The surface this antibody Fv covered, on a group-specific protein from Bacillaceae, ran across strands, loops and helices out to the C-terminus, and mixed tyrosines and leucines with charged side chains. All the structures and binding effects we will discuss came from computation, not experiment.

Here is the target: MNFYIASGLDNKEIVRRVRDRLIAAGHVHTYDWTKNSRAMAVADLRAIGITERDAVKASDVILVLLPGGKGTHIELGIGIGLEKKIHLYSDKEIAVNTATTFYYLDQIDYYYGELESFITYIIDLYA

And the starting design: VH: QVQLVQSGAEVKKPGASVKVSCKAFGYTFTSFEIHWVRQAPGQGLEWVGWIHPLVGISNYAQKFQGRVTMTRDTSISTAYMELSRLRSDDTAVYYCARRPQSPPAFDIWGQGTMVTVSS VL: DIQMTQSPSSVSASVGDRVTIACRASESVYKLLNWYQQRPGKAPQLLIYAASRLESGVPSRFSGSGSGTDFTLTINSLQPEDFATYYCQQDWKRPTTFGGGTKLEIK

Backbone model:
Amino acid sequence: MNFYIASGLDNKEIVRRVRDRLIAAGHVHTYDWTKNSRAMAVADLRAIGITERDAVKASDVILVLLPGGKGTHIELGIGIGLEKKIHLYSDKEIAVNTATTFYYLDQIDYYYGELESFITYIIDLYA
Amino acid sequence: QVQLVQSGAEVKKPGASVKVSCKAFGYTFTSFEIHWVRQAPGQGLEWVGWIHPLVGISNYAQKFQGRVTMTRDTSISTAYMELSRLRSDDTAVYYCARRPQSPPAFDIWGQGTMVTVSS
Amino acid sequence: DIQMTQSPSSVSASVGDRVTIACRASESVYKLLNWYQQRPGKAPQLLIYAASRLESGVPSRFSGSGSGTDFTLTINSLQPEDFATYYCQQDWKRPTTFGGGTKLEIK
């Protein structure tokens, strides 16, 4: 399957770990934003935004690795609007006062716990 | 022991409402989705909707939109499904079921609640 | 909505037989396909999840296979307690949908 990973910039290590495991399992990473250099101009931001939007659109599955920033939640919103299957990962159960209502929509499969357990779970579902 | 225990059978007239309860035992109620599935006599299984007990957010199959309300009371580990403006074709056994994150399946079911709608 | 088609709608078999039940989805559900057993007058019980994983406590004579759109439940060496109706369910997209069921009758 084609997959996209949405997460915060501080999460590059866990994104690359999930990426590597899913590629090794025979899946296609639609776009690897962890390889992006720092954007220095508005034209660079626009080009990255187009690429990320199109990569979400080309995906069968979106993996949202919390915590995430503005870009992560915009990509979550694009996936919701396109009726994509979304796996929402957190290492801890999300507190009610920090959650958005969008985390609890029909296409969202919420998973919390150890990252390795999540990776194994995804590989099993899409093997 | 993990189980879901539902309220008793109900007999209603067309146009009335019914509220079925589903009490959870032996696990952390707020950590698992509760789904509702119905089965008309001699028929298959039909999904009605679900609620996340932690936040109380619910989603319904389009067929039931506007007639069903799913709620919960976390203090007594109980989920509820209320179906309004009952019709004779709402006659069914109504099940609640737990859906964990793993397995992504209905692993524990309540015993079912027969709701009969007749004139 | 994803349509789930089961075949056959009923099957009659003897103790010790091998029975195969088919389930087809109208679009790919990957391996997000579950099987339930419902004995007469009882709630459904989970047998198999993720197409091929046996739920805890389910006898090893039950097995599931398939991915995408075509799935199979197999019962090896049929036992009298296997008299029941079997349902497949896709949980890839909501609304989650069930097959029409397969009634297994013991001769």
């Amino acid at each position: 399957m084609n997959f996209y990973i949405a997460s915060g910039l501080d999460n590059k290590e866990i994104v690359r770990r999930v990426r590597d495991r899913l590629i090794a399992a025979g899946h296609v990473h639609t776009y690897d934003w962890t390889k992006n250099s720092r954007a220095m101009a508005v034209a660079d931001l626009r080009a990255i935004g187009i690429t990320e939007r199109d990569a979400v659109k080309a995906s069968d599955v979106i993996l949202v690795l919390l915590p995430g920033g503005k870009g992560t939640h915009i990509e979550l919103g694009i996936g919701i609007g396109l009726e994509k299957k979304i796996h929402l990962y957190s290492d801890k159960e999300i507190a009610v006062n920090t959650a958005t209502t969008f985390y609890y929509l029909d296409q969202i499969d919420y998973y919390y716990g150890e990252l390795e357990s999540f990776i194994t779970y995804i590989i099993d579902l899409y093997a | 022991q993990v189980q879901l225990v539902q309220s008793g059978a109900e007999v209603k007239k067309p146009g009335a409402s019914v509220k079925v309860s589903c009490k959870a035992f032996g696990y952390t109620f707020t950590s698992f989705e509760i789904h509702w599935v119905r089965q008309a006599p001699g028929q298959g299984l039909e999904w009605v909707g679900w609620i996340h007990p932690l936040v109380g957010i619910s989603n319904y199959a389009q067929k039931f939109q506007g007639r069903v309300t799913m709620t919960r009371d976390t203090s007594i580990s109980t989920a509820y499904m209320e179906l309004s403006r009952l019709r004779s074709d709402d006659t069914a056994v109504y099940y609640c079921a737990r859906r964990p994150q793993s397995p992504p399946a209905f692993d524990i079911w309540g015993q079912g609640t027969m709701v009969t709608v007749s004139s | 909505d994803i349509q789930m088609t089961q075949s056959p709608s009923s099957v009659s078999a003897s103790v010790g037989d091998r029975v195969t039940i088919a389930c087809r989805a109208s679009e790919s559900v990957y391996k997000l396909l579950n099987w339930y057993q419902q004995r007469p007058g009882k709630a459904p019980q989970l047998l198999i999840y993720a197409a091929s994983r046996l739920e805890s406590g389910v006898p090893s004579r039950f097995s599931g296979s398939g991915s995408g759109t075509d799935f199979t439940l197999t019962i090896n060496s049929l036992q009298p307690e296997d008299f029941a109706t079997y349902y497949c369910q896709q949980d890839w997209k909501r609304p989650t949908t069930f097959g029409g069921g397969t009634k297994l009758e013991i001769k």

Numbering runs sequentially along each chain, and I will label antibody residues heavy or light. Initially, heavy CDR2 gathered around target Tyr104 and Asp106, heavy CDR3 reached target Asp109, Tyr111 and Tyr121, and the light chain covered target Lys85 and Asp124 through Ala127. Each trial was built on, and compared with, the best design so far, the working design.

The first trial, heavy S102P, was predicted to boost binding. This CDR3 serine had rested against target Tyr121, and proline reached Tyr111 as well, while neighboring heavy Gln101 rearranged its hydrogen bonds. Proline's nonpolar ring suits aromatic faces and restricts the backbone, and either property may have helped. The swap entered the working design.

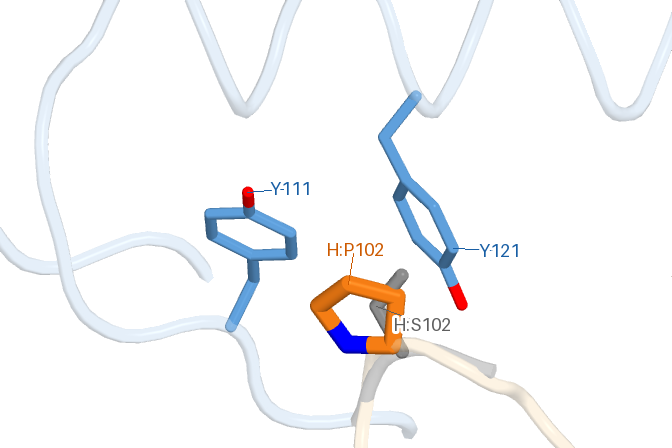
Heavy S102P is shown with target Tyr111 and Tyr121, the old side chain in gray, the new in orange and the target residues in blue. In every panel, a dashed line is a polar contact in that particular model; the text follows the consensus of the predictions, so the two can differ.

Light W92F, in CDR3, was predicted to be tolerated, with little change. Phenylalanine gave up tryptophan's contact with target Val61 but still lay against Lys85 and Tyr126, and the backbone hydrogen bond to Lys85 survived. A smaller aromatic ring apparently sufficed, though without a gain the swap was not adopted.

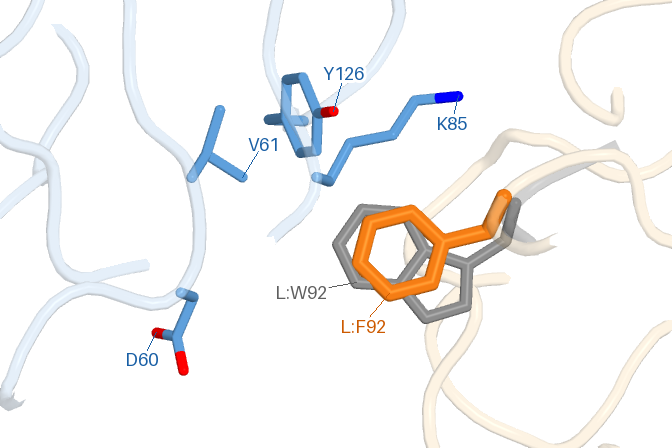
Light W92F is shown with target Asp60, Val61, Lys85 and Tyr126.

For light R53T, the prediction was neutral. The CDR2 arginine had formed a salt bridge with target Asp124, whereas threonine found no lasting partner. That bridge seemed to add little, as often happens when water competes for the charges. Arginine stayed.

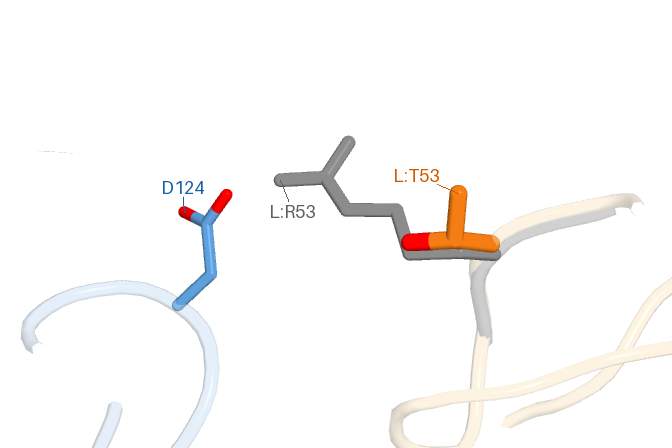
Light R53T is shown beside target Asp124.

Light W92Q was predicted to diminish binding. The backbone hydrogen bond to target Lys85 persisted, but the packing against Val61, Lys85 and Tyr126 disappeared. Since phenylalanine had served here, polar glutamine probably lacked the broad nonpolar face that this patch favored. The swap was dropped.

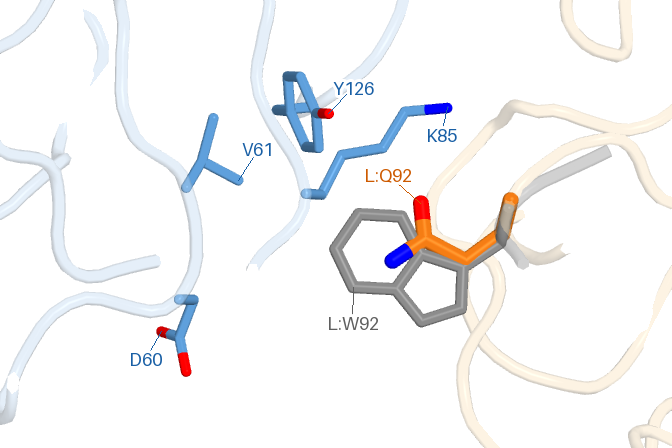
Light W92Q appears among target Asp60, Val61, Lys85 and Tyr126.

Next came heavy P102I, predicted to be severely damaging. Isoleucine touched target Tyr111 and Tyr121 just as proline had, so those contacts did not explain the loss. Elsewhere, heavy Asn59 lost its hydrogen bond to target Asp106, among other shifts. With proline ahead of both serine and isoleucine, loop shape may have mattered more than greasiness. Proline remained.

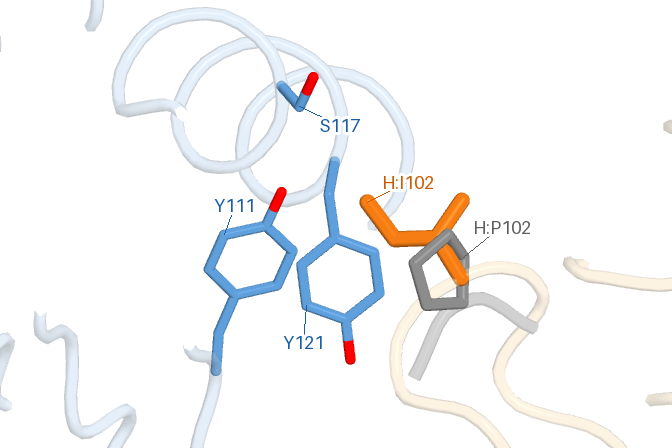
Heavy P102I appears with target Tyr111, Ser117 and Tyr121.

Together, heavy H52M, V55F and P104Y were predicted to diminish binding. In CDR2, methionine preserved histidine's contact with target Tyr104, and phenylalanine kept valine's contact with that ring while adding Ala99. In CDR3, the proline had leaned on target Tyr121, but the incoming tyrosine made no consistent contact. That loss was a plausible cause, although the trial could not separate the swaps, and none was kept.

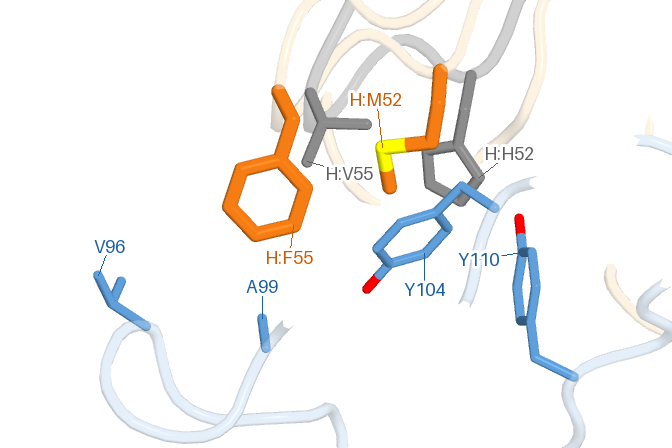
Heavy V55F and H52M are shown with target Val96, Ala99, Tyr104 and Tyr110.

Light L32F, in CDR1, was predicted to be advantageous. Leucine had touched target Leu125 and Tyr126; phenylalanine held both and extended to Lys85 and His87. The larger, flat ring probably filled the space between the target's helix and strand more completely. Farther away, heavy His52 gained a hydrogen bond to target Tyr110. This swap joined heavy S102P in the working design.

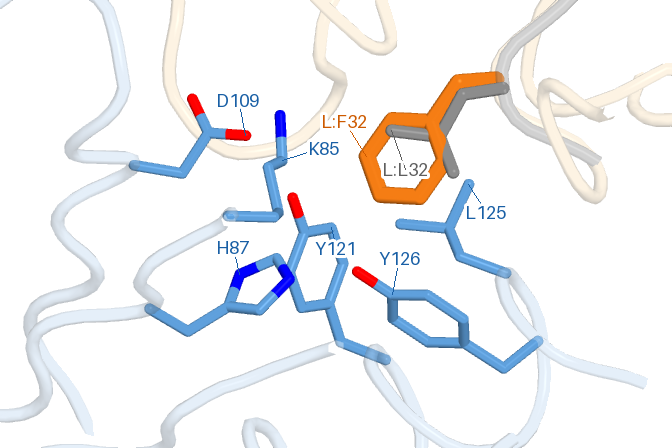
Light L32F is shown with target Lys85, His87, Asp109, Tyr121, Leu125 and Tyr126.

In the same loop, light Y30W was predicted to leave binding about the same. Either ring lay against target Met1 and Tyr126, so the extra bulk found no new partner, and tyrosine was retained.

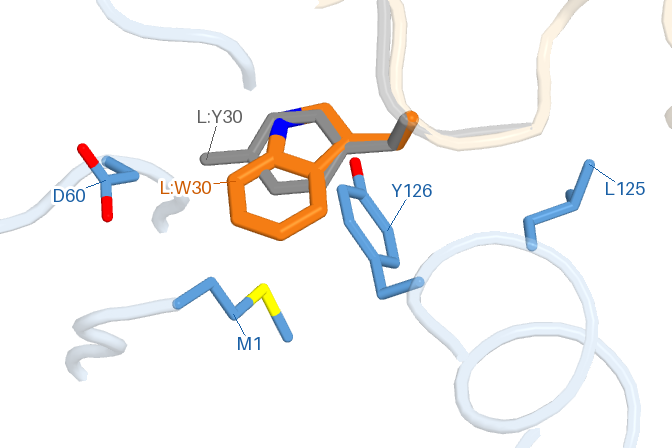
Light Y30W appears with target Met1, Asp60, Leu125 and Tyr126.

A trial combining heavy S31R, heavy I57L and light F32Y was predicted to be tolerated, without net gain. In heavy CDR1, arginine replaced serine's hydrogen bond to target Glu93 with a salt bridge. Leucine only grazed target Thr101 and Tyr104, where isoleucine had packed. The new tyrosine stayed against target Leu125 and Tyr126, but traded packing on Lys85 and His87 for hydrogen bonds to His87 and Tyr126. Gains and losses may have cancelled, and the working design stood.

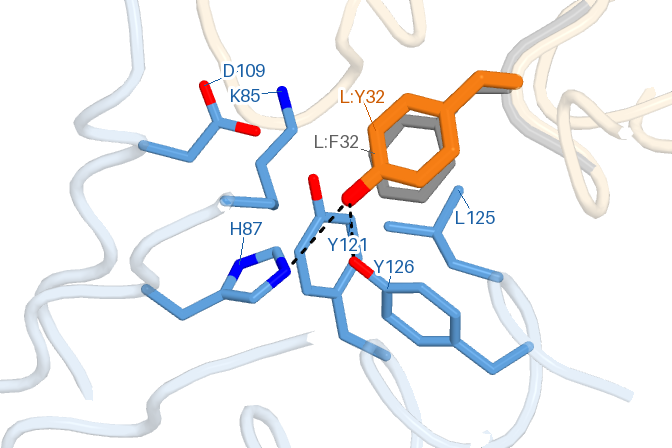
Light F32Y is shown with target Lys85, His87, Asp109, Tyr121, Leu125 and Tyr126.

Light R53Q was predicted to make little difference. Glutamine, like threonine, lost the salt bridge to target Asp124 and put nothing stable in its place, again suggesting that the bridge was dispensable. The swap was not carried forward.

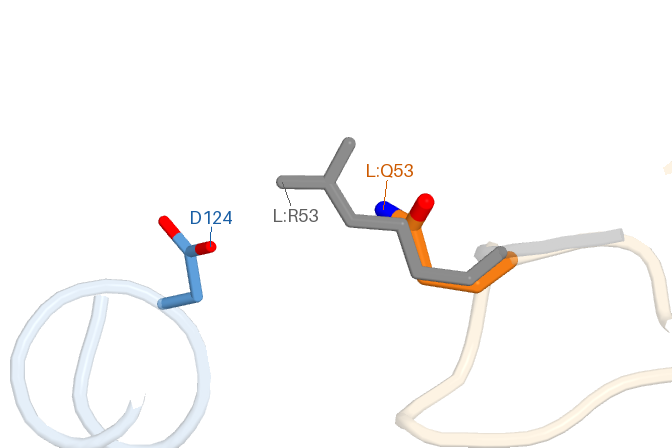
Light R53Q appears beside target Asp124.

Heavy V55Y with light K31W and W92I was predicted to diminish binding sharply. Beforehand, heavy Val55 had touched target Tyr104, light Lys31 had lain along target Leu125 and Ala127 with a backbone hydrogen bond to Leu125, and light Trp92 had covered target Val61, Lys85 and Tyr126. The variant could not be placed reliably, so its contacts offered no explanation. Losing the ring at light 92 would fit the glutamine result, but either bulky newcomer could also have interfered. All were discarded.

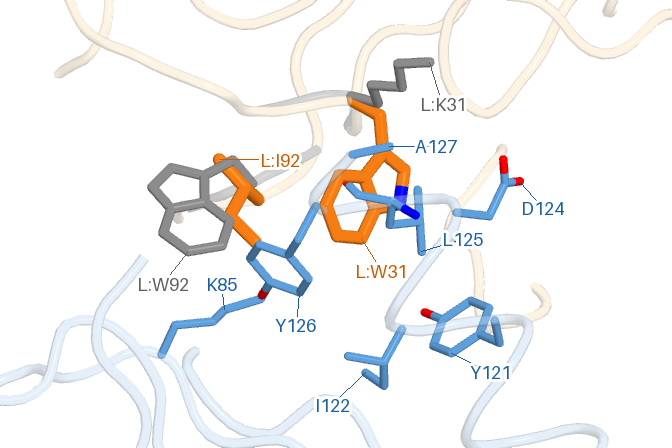
Light K31W and W92I are laid onto the earlier design's pose, with target Lys85, Tyr121, Ile122, Asp124, Leu125, Tyr126 and Ala127.

Heavy I57V and P100R with light W92F were predicted to boost binding. Valine merely brushed target Tyr104 and Leu105, giving up isoleucine's packing on Thr101 and Tyr104. Heavy position 100 had no persistent target contact as proline or arginine, and light Phe92 again kept target Lys85 and Tyr126 while releasing Val61. These direct contacts did not explain the gain. Heavy Pro103 newly met target Tyr121, and heavy Trp50 settled against target Asp106, so the loops may have adjusted. No single swap could be credited, and all three entered the working design.

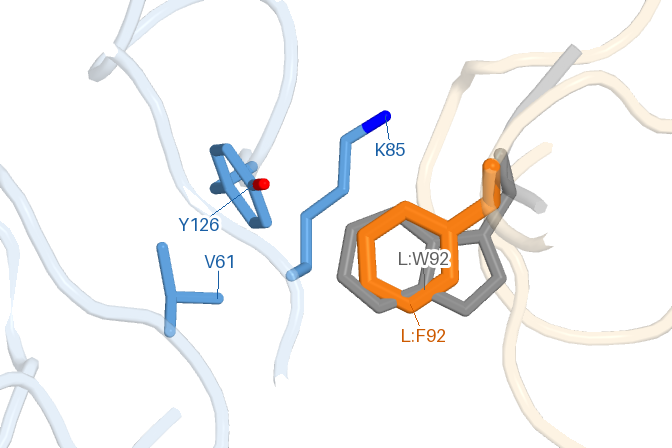
Light W92F appears with target Val61, Lys85 and Tyr126.

The combination of heavy P104W with light Y30V and A50H was predicted to be highly damaging. Heavy Pro104 had only skimmed target Asp109 and Tyr121, as light Ala50 had target Leu125, while light Tyr30 had packed against target Met1 and Tyr126. No dependable pose emerged afterward. Crowding at the two small positions or loss of the aromatic ring could have been responsible, but both remained guesses. Nothing was adopted.

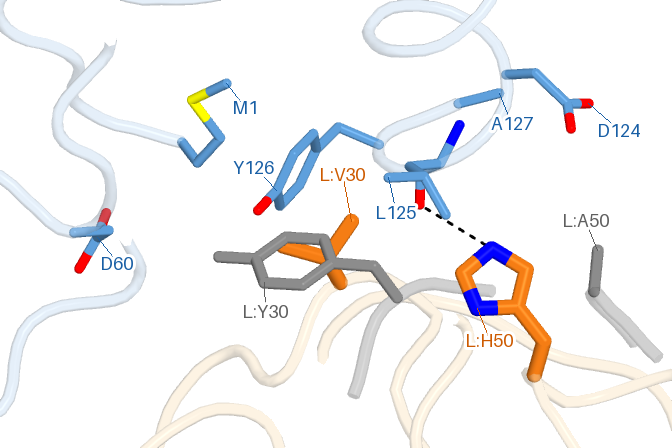
Light Y30V and A50H are shown with target Met1, Asp60, Asp124, Leu125, Tyr126 and Ala127.

On its own, light F32Y was predicted to diminish binding. Phenylalanine had by now been resting on target His87, Leu125 and Tyr126. Tyrosine packed against Lys85, Leu125 and Tyr126 and hydrogen bonded to His87 and Tyr126, while light Lys31 lost a salt bridge to target Asp124. Perhaps the new bonds did not repay the cost of stripping water from the hydroxyl, a cost that companion swaps or the different background could have masked earlier. Phenylalanine stayed.

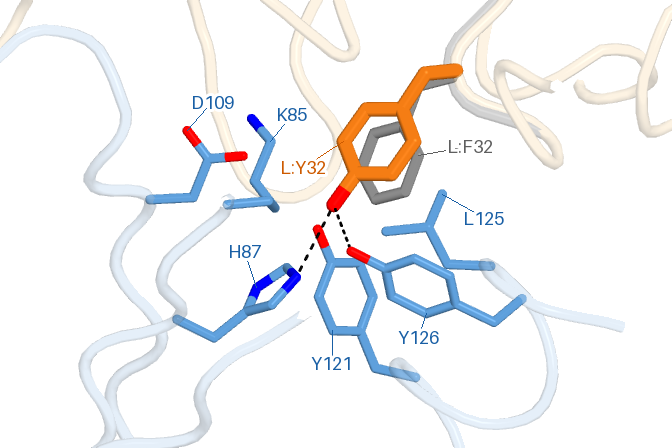
Light F32Y appears among target Lys85, His87, Asp109, Tyr121, Leu125 and Tyr126.

Heavy W50P, in CDR2, was predicted to be tolerated, with essentially no change. Tryptophan had covered target Leu105 and Asp106 and hydrogen bonded to the latter, which proline scarcely reached. Light Arg94 gained a salt bridge to that aspartate, possibly compensating, although the like charge of heavy Glu33 also drew near it. Tryptophan was retained.

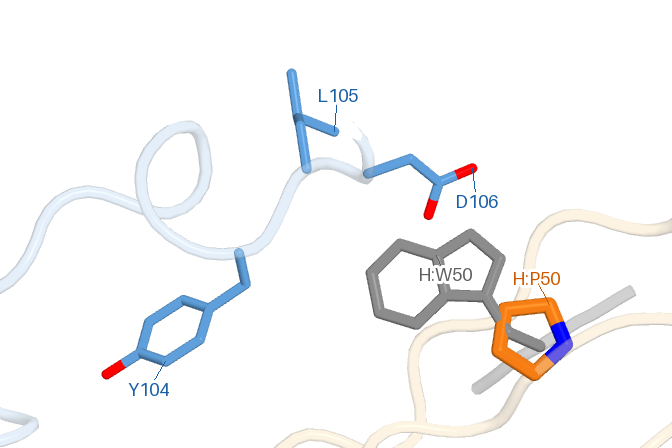
Heavy W50P is shown with target Tyr104, Leu105 and Asp106.

The best design overall therefore carried heavy I57V, P100R and S102P with light L32F and W92F. It was predicted to bind far better than the start, with a confidently modelled interface.

Here is its sequence: VH: QVQLVQSGAEVKKPGASVKVSCKAFGYTFTSFEIHWVRQAPGQGLEWVGWIHPLVGVSNYAQKFQGRVTMTRDTSISTAYMELSRLRSDDTAVYYCARRRQPPPAFDIWGQGTMVTVSS VL: DIQMTQSPSSVSASVGDRVTIACRASESVYKFLNWYQQRPGKAPQLLIYAASRLESGVPSRFSGSGSGTDFTLTINSLQPEDFATYYCQQDFKRPTTFGGGTKLEIK

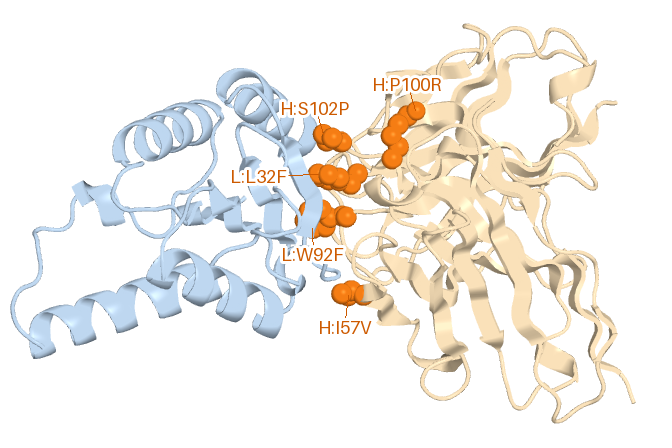
The whole final complex is shown with the target pale blue, the binder pale orange and the side chains that differ from the start as orange spheres.

So what did this target want? Most clearly, the predictions favored proline at heavy 102, against target Tyr111 and Tyr121, and phenylalanine at light 32, against target His87, Leu125 and Tyr126. They also favored an aromatic ring at light 92, over target Lys85 and Tyr126, and accepted tyrosine or tryptophan at light 30. Heavy Val57 and Arg100 were supported only as a set with light Phe92. Heavy CDR2 on target Tyr104 and Asp106, and heavy Arg99 paired with target Asp109, rounded out the modelled interface, though heavy Trp50, like light Arg53, appeared replaceable. The predictions argued against isoleucine at heavy 102, glutamine at light 92 and a hydroxyl on the ring at light 32. Large aromatics at heavy 55 and 104 also deserved caution, though they were tried only alongside other swaps.